Client: The target is a winged helix-turn-helix domain-containing protein from unclassified Autographiviridae.

Target sequence: MSQTTTVKNHLQKYGSISPLEAQSNYGVWRLAVCIQRLREGGLDIKTRMKRAPNGAKYAEYKLG

Starting minibinder: MSPDMLADIVYLFNAFQDALNKKDIKKAQRKLSKLNTIFGPSYADAFAAIGRVLDKAAKAVREGASDRTYNSISEEAIDRLENAIKDFINQ

In silico complex, binder last:
Amino acid sequence: MSQTTTVKNHLQKYGSISPLEAQSNYGVWRLAVCIQRLREGGLDIKTRMKRAPNGAKYAEYKLG
Amino acid sequence: MSPDMLADIVYLFNAFQDALNKKDIKKAQRKLSKLNTIFGPSYADAFAAIGRVLDKAAKAVREGASDRTYNSISEEAIDRLENAIKDFINQ
Repeated sequence: MSQTTTVKNHLQKYGSISPLEAQSNYGVWRLAVCIQRLREGGLDIKTRMKRAPNGAKYAEYKLG
Repeated sequence: MSPDMLADIVYLFNAFQDALNKKDIKKAQRKLSKLNTIFGPSYADAFAAIGRVLDKAAKAVREGASDRTYNSISEEAIDRLENAIKDFINQ
């Protein structure tokens, strides 16, 4: 199963995905690339900027 | 490796990617330096090689290189850093 399909399945099941979830659950290091491919394929995905407990800002991706 | 260290690496790598996508080479260099500190001196040669790729990216930006040329350099930096991360995690 491709990384892009894995991310799509996660989004369809859970509604959102973060970079840490992508790496920890699926070994996906380049989440933004997967999201771009899903958007090109027609999936409506919103980006929300969030802050991790350690202060780092990150993009959370959510089905719109 | 601790969960906090893994999270730091994930977020620093994502910030590095975002910086290069925006052609913010100085920010990419800062994120690389932080990762170098985490990985330690046994990775100094790998990080120096990535640093030279970032110098090449900076030169490409200064010289007004095409997006195709810049994206190729940016991808090499990202690929080298991803490989170093995977190697470090498998220690």

Consultant: All structures and outcomes here come from computational prediction, not laboratory measurement.

Client: The first round gives the binder phenylalanine in place of both Tyr11 and Gln17, and arginine in place of Ile85. Tyr11 touches target Leu20, Ala52, Ala56 and Tyr58. Gln17 hydrogen-bonds to the backbone of target Trp29, a residue Ile85 also contacts.

Consultant: Predicted binding is much weaker, with no reliable pose. Losing the hydrogen bond or putting charge beside target Trp29 could be responsible. The starting design remains the current lead.

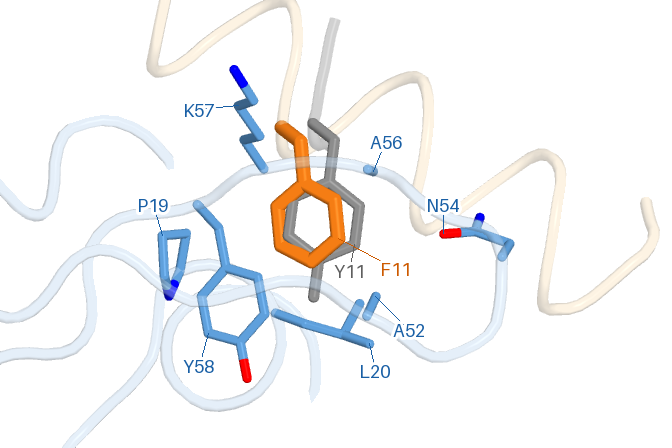
Phenylalanine (orange) in place of binder Tyr11 (gray), with target residues including Leu20 and Tyr58 in blue. Dashes in these pictures mark polar contacts in a single prediction; a bond that most other predictions lack is treated as absent in the text.

Client: What about aspartate in place of Gln17, that backbone partner of target Trp29?

Consultant: The modelled interface deteriorates. Aspartate forms a salt bridge with target Arg30, while binder Asp79 and Glu82 lose theirs. It seems to compete for the arginine, and it cannot donate glutamine's hydrogen bond.

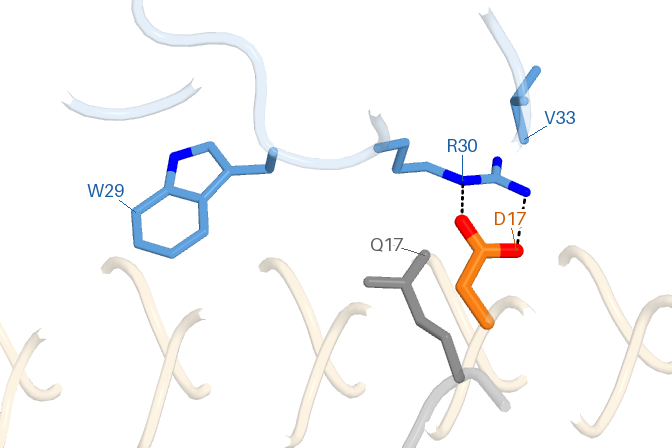
Aspartate in place of binder Gln17, with target Trp29, Arg30 and Val33.

Client: And phenylalanine in place of Ile9, which rests against target Trp29?

Consultant: It is predicted to bind worse. The ring only grazes the tryptophan, suggesting a poorer fit than branched isoleucine, although binder Leu6 gains contact with target Gln23.

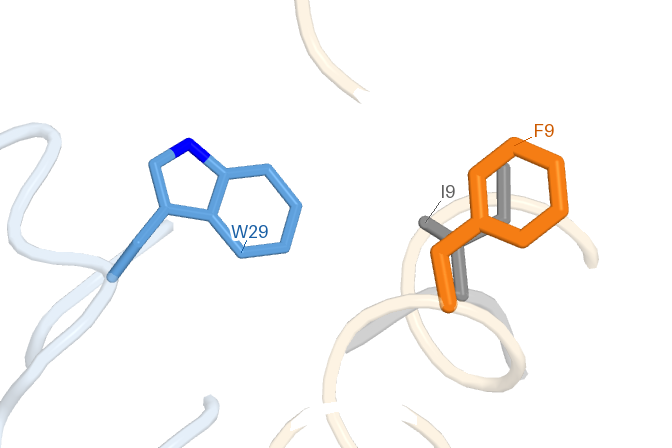
Phenylalanine in place of binder Ile9, with target Trp29.

Client: Next come phenylalanine in place of Tyr11, tyrosine in place of Phe13 and isoleucine in place of Gln17. The latter two originally meet target Trp29.

Consultant: Predicted binding is reduced. Tyr13 hydrogen-bonds to target Arg30 and Ile17 reaches target Arg30, Ala32 and Val33, but glutamine's backbone bond and binder Glu75's salt bridge disappear. Those losses may outweigh the gains.

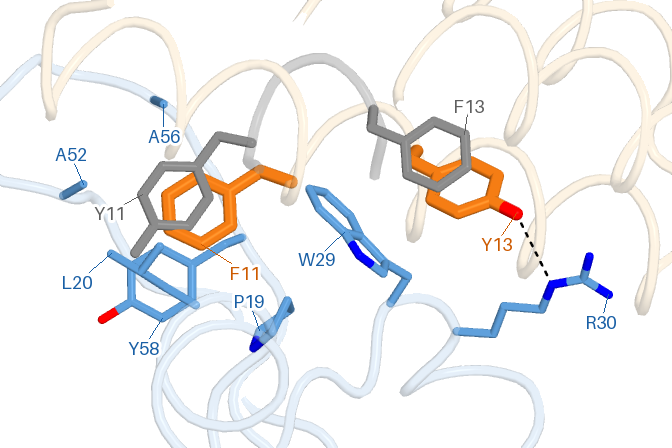
Phenylalanine and tyrosine in place of binder Tyr11 and Phe13, with target Leu20, Trp29, Arg30 and Tyr58.

Client: Binder Asp79 forms a salt bridge with target Arg30. What does tyrosine in its place do?

Consultant: Predicted binding is essentially unchanged, and the edit is not kept. Tyrosine finds no lasting contact, but binder Phe13 and Gln17 now engage the arginine, perhaps compensating.

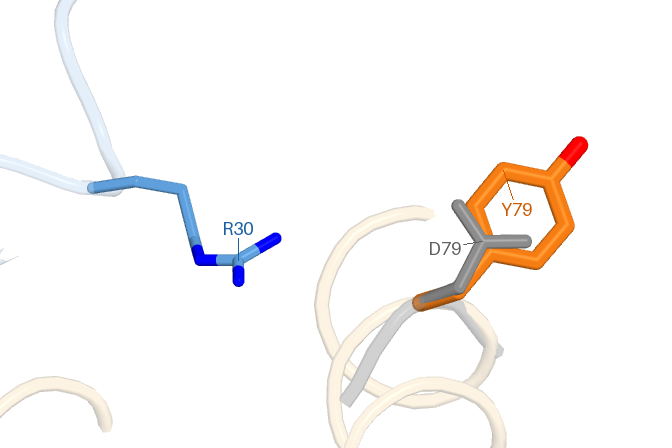
Tyrosine in place of binder Asp79, with target Arg30.

Client: How about methionine in place of Ile9, leucine in place of Phe13 and phenylalanine in place of Lys86? Ile9 and Phe13 lie against target Trp29, which Lys86 just brushes.

Consultant: The modelled interface deteriorates sharply, leaving no dependable arrangement. Packing around the tryptophan may be disrupted, but no single edit can be blamed.

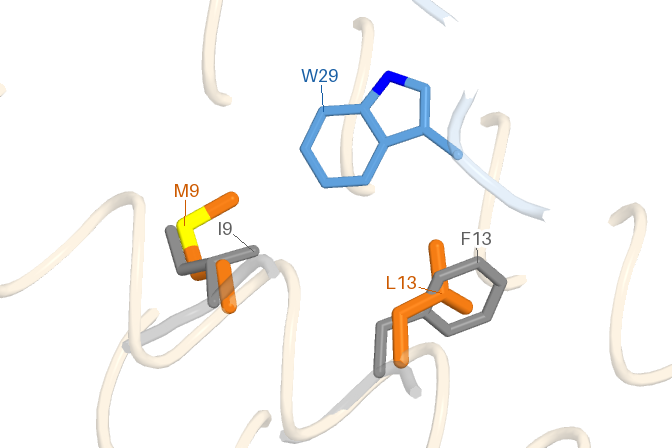
Leucine and methionine in place of binder Phe13 and Ile9, with target Trp29.

Client: And tryptophan in place of Gln17, the hydrogen-bond donor to target Trp29?

Consultant: That is predicted to destabilize the complex. The ring contacts target Arg30, Ala32 and Val33 without making the backbone bond. Extra surface is apparently a poor substitute.

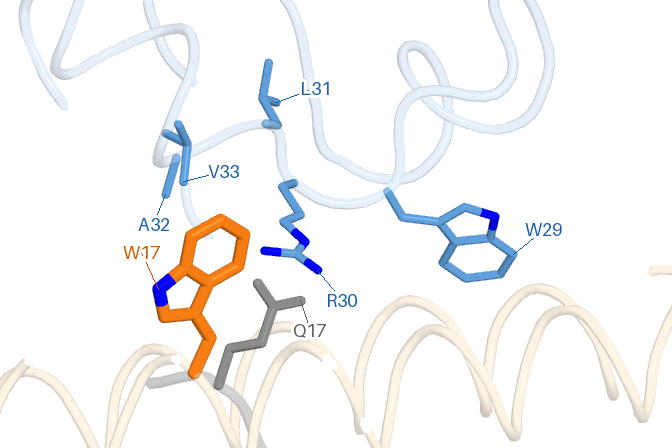
Tryptophan in place of binder Gln17, with target Trp29 through Val33.

Client: This round has isoleucine in place of Ala7, tryptophan in place of Ile9 and glutamate in place of Ile78. The originals touch target Leu20, Trp29 and Arg30, respectively.

Consultant: The design is predicted to bind far worse. No trustworthy pose emerges, so crowding by the larger side chains is only a guess.

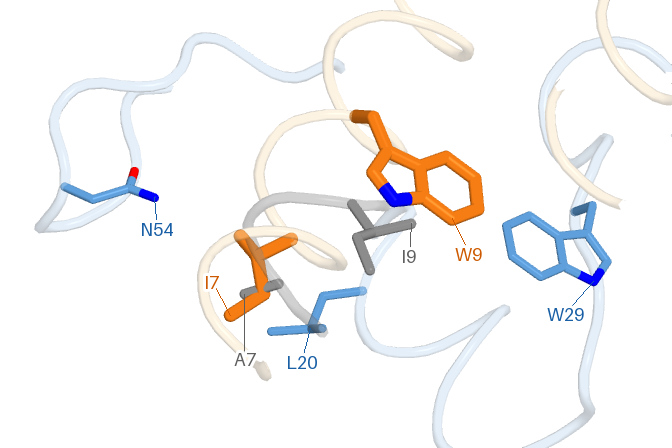
Isoleucine and tryptophan in place of binder Ala7 and Ile9, with target Leu20, Trp29 and Asn54.

Client: What of lysine in place of Glu82, which touches target Trp29 and pairs with target Arg30?

Consultant: Predicted binding is greatly reduced, and the binder's placement becomes uncertain. Reversing the charge probably turns attraction to the arginine into repulsion.

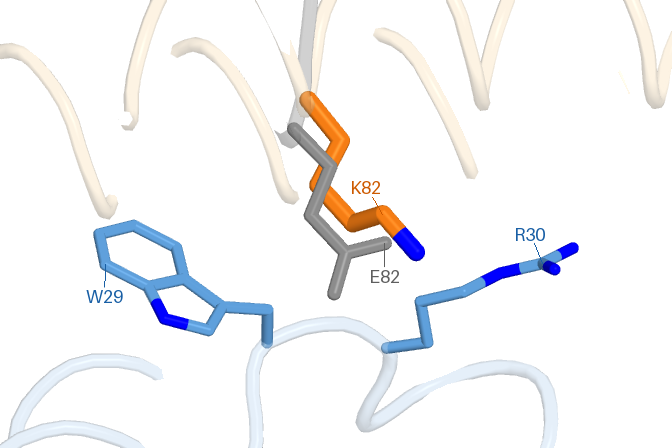
Lysine in place of binder Glu82, with target Trp29 and Arg30.

Client: And glutamate in place of Lys86, at the fringe of target Trp29?

Consultant: The modelled interface holds about level. Glutamate settles against the tryptophan without evident benefit, so the starting design is still the current lead.

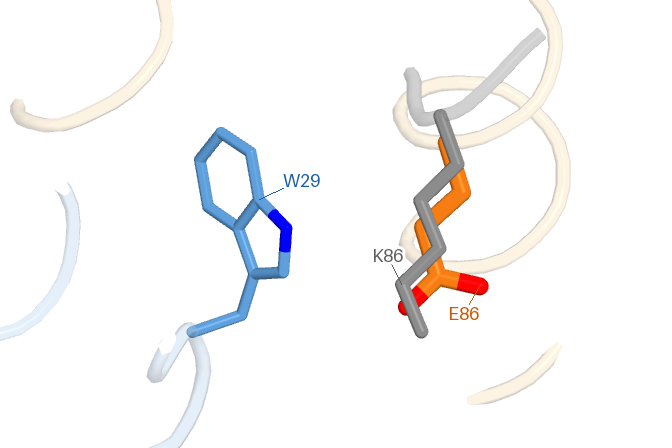
Glutamate in place of binder Lys86, with target Trp29.

Client: Next are phenylalanine in place of Tyr11, lysine in place of Ile73 and serine in place of Asp79. Tyr11 occupies the patch around target Leu20, Ile73 has no stable target contact, and Asp79 pairs with target Arg30.

Consultant: Predicted binding is stronger, and all three edits enter the current lead. Phe11 keeps tyrosine's partners, Lys73 makes no lasting contact, and Ser79 scarcely reaches the arginine. These contacts do not explain the gain.

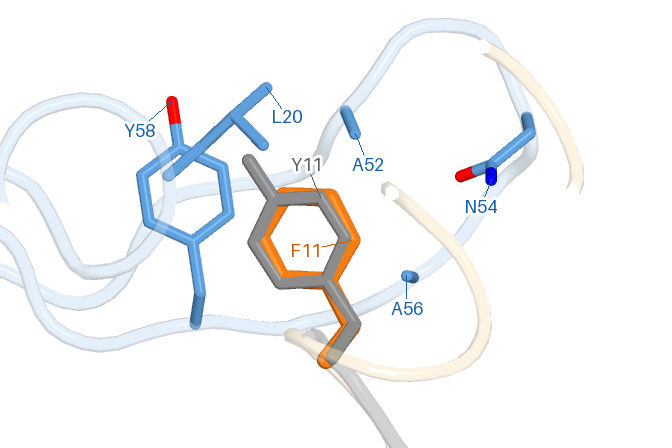
Phenylalanine in place of binder Tyr11, with target Leu20, Ala52, Ala56 and Tyr58.

Client: What about asparagine in place of Leu6, phenylalanine in place of Ala7 and tryptophan in place of Phe13? Leu6 skims target Gln23 and Trp29, Ala7 meets target Leu20, and Phe13 meets target Trp29.

Consultant: Together they are predicted to destabilize the complex severely. Trp13 bonds to the backbone of target Trp29, but binder Ile9, Gln17 and Glu82 lose their contacts with that residue. Added bulk may displace them.

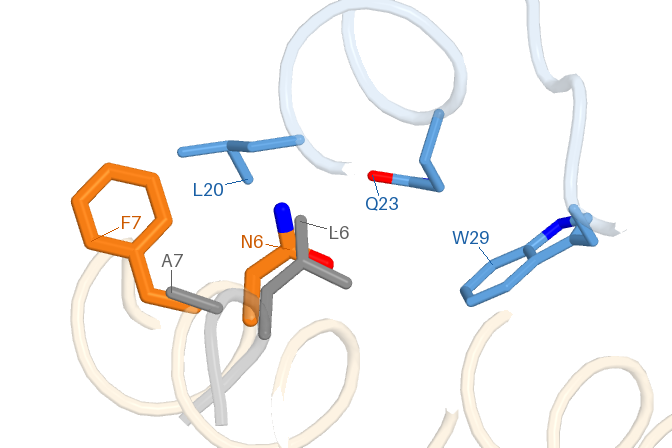
Phenylalanine and asparagine in place of binder Ala7 and Leu6, with target Leu20, Gln23 and Trp29.

Client: Then leucine in place of both Phe13 and Asn14, with aspartate in place of Glu75? The originals contact target Trp29, Pro19 and Arg30, respectively.

Consultant: Predicted binding is far weaker, without a credible pose. Removing a ring, losing an amide and shortening an acid could each contribute.

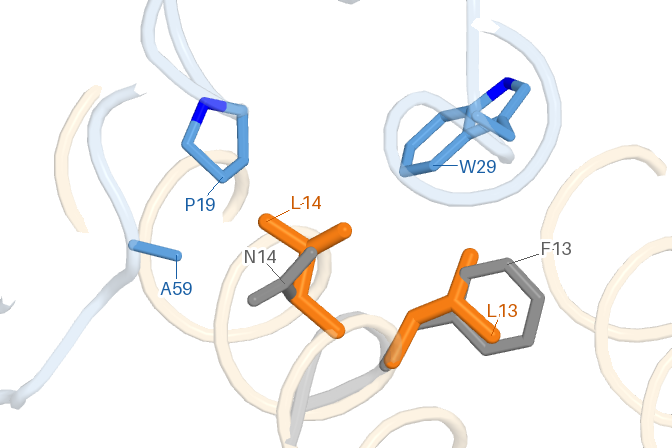
Leucines in place of binder Asn14 and Phe13, overlaid on the earlier design's pose, with target Pro19, Trp29 and Ala59.

Client: How does tyrosine fare in place of Ile9, beside target Trp29?

Consultant: The modelled interface deteriorates badly, and no clear docking remains. As with phenylalanine, a rigid aromatic ring seems ill suited here.

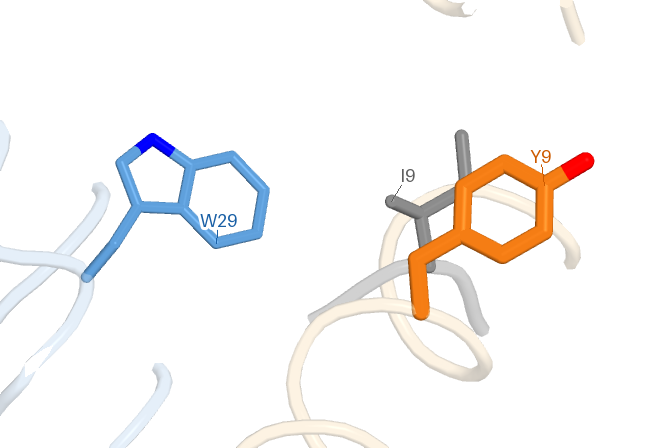
Tyrosine in place of binder Ile9, with target Trp29.

Client: And histidine in place of Asn14, which sits against target Pro19?

Consultant: Predicted binding is weaker. Histidine still touches the proline, so the contacts leave the cause unclear.

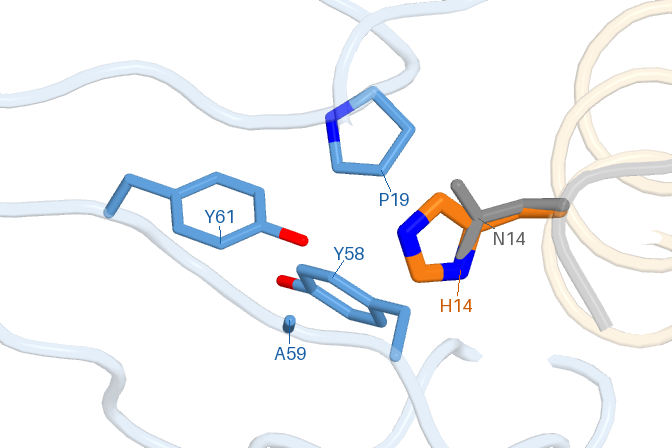
Histidine in place of binder Asn14, with target Pro19, Tyr58, Ala59 and Tyr61.

Client: What about tyrosine in place of Ile78, which leans on target Arg30?

Consultant: The modelled interface improves greatly, and this becomes the current lead. Tyrosine spans target Arg30 and Val33. Binder Phe11 gains target Pro19, and binder Asn14 hydrogen-bonds to target Tyr61 and the Ala32 backbone, though binder Ile9 leaves target Trp29. Aromatic rings pair well with arginine's flat, charged end, which may help seat the binder.

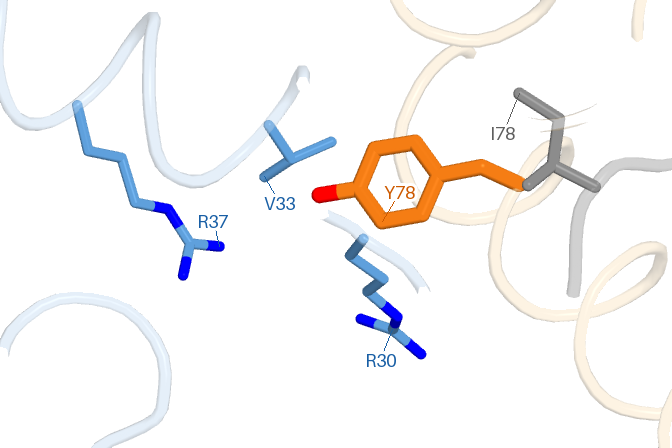
Tyrosine in place of binder Ile78, with target Arg30, Val33 and Arg37.

Client: Now take glutamate in place of Asp4, valine in place of Lys27 and isoleucine in place of Tyr78. Asp4 grazes target Asn54, Lys27 has no regular target partner, and Tyr78 covers target Arg30 and Val33.

Consultant: This is predicted to bind worse. Ile78 misses the valine, binder Phe11 loses some packing, and binder Asn14 loses its backbone bond. Given the previous round, removing tyrosine is the likely cause.

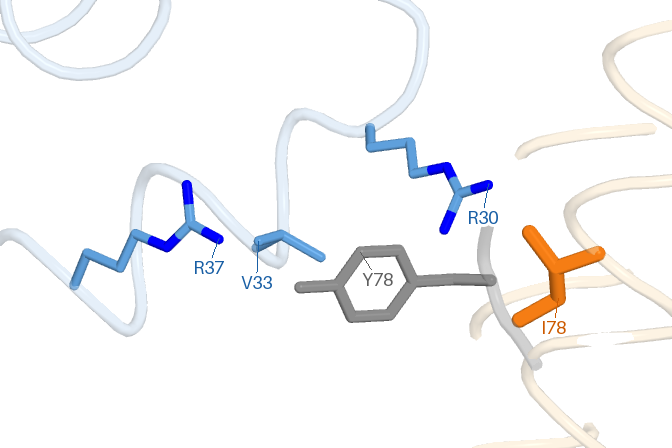
Isoleucine in place of binder Tyr78, with target Arg30, Val33 and Arg37.

Client: And isoleucine in place of both Val10 and Phe13, with methionine in place of Phe11? Val10 touches target Pro19, Leu20, Gln23 and Trp29, Phe13 shares that tryptophan, and Phe11 fills the patch around target Leu20.

Consultant: Predicted binding drops steeply. The isoleucines keep the old partners, but methionine loses target Pro19, Leu20 and Ala56, and binder Tyr78 slips off target Arg30. A flexible chain may fill the patch less well than a ring, though that edit is not isolated.

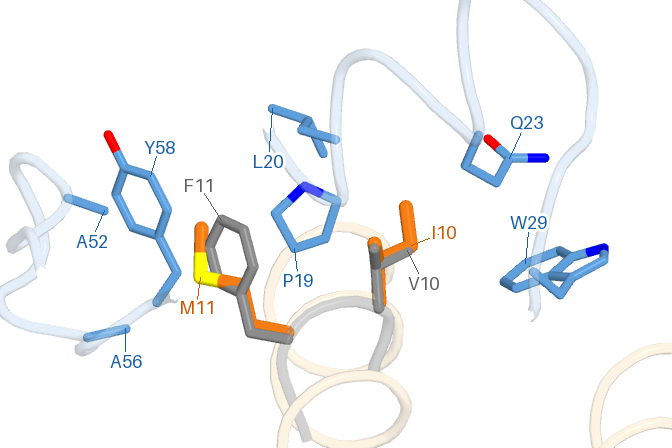
Methionine and isoleucine in place of binder Phe11 and Val10, with target Pro19, Leu20, Trp29 and Tyr58.

Client: What of leucine in place of Asp8, which hydrogen-bonds to target Asn54?

Consultant: Predicted binding stays about the same, so the current lead stands. Leucine has no persistent contact, but binder Asp4 takes over the bond, possibly offsetting the loss.

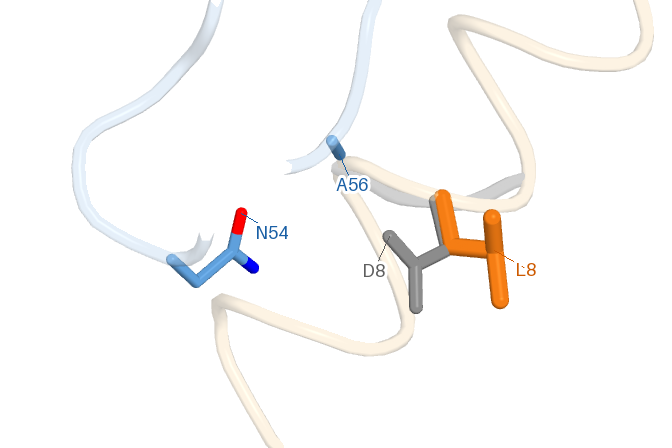
Leucine in place of binder Asp8, with target Asn54 and Ala56.

Client: Which design is best overall?

Consultant: The one carrying Phe11, Lys73, Tyr78 and Ser79, which is predicted to bind far better than the start: MSPDMLADIVFLFNAFQDALNKKDIKKAQRKLSKLNTIFGPSYADAFAAIGRVLDKAAKAVREGASDRTYNSKSEEAYSRLENAIKDFINQ

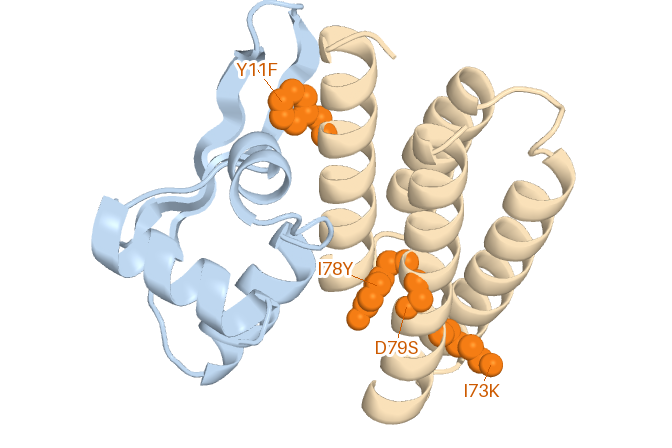
The final complex, with the target pale blue, the binder pale orange and the changed side chains as orange spheres.

Client: So what does this target want from a binder?

Consultant: The predictions favor nonpolar packing from the binder's first helix: Ala7, Val10 and an aromatic ring at 11 around target Leu20. They also favor covering target Trp29 with binder Phe13 and the fourth helix's Ile85 and Ile89. Amides at binder positions 14 and 17 supply hydrogen bonds to the target's backbone, while target Arg30 is best served by glutamate at 82 and tyrosine at 78.

Binder positions 8, 79 and 86 appear tolerant. The predictions argue against positive charge at 82, aromatic rings at 9, and giving up either amide. Replacing binder Phe13 also looks risky, though that evidence comes only from combined edits.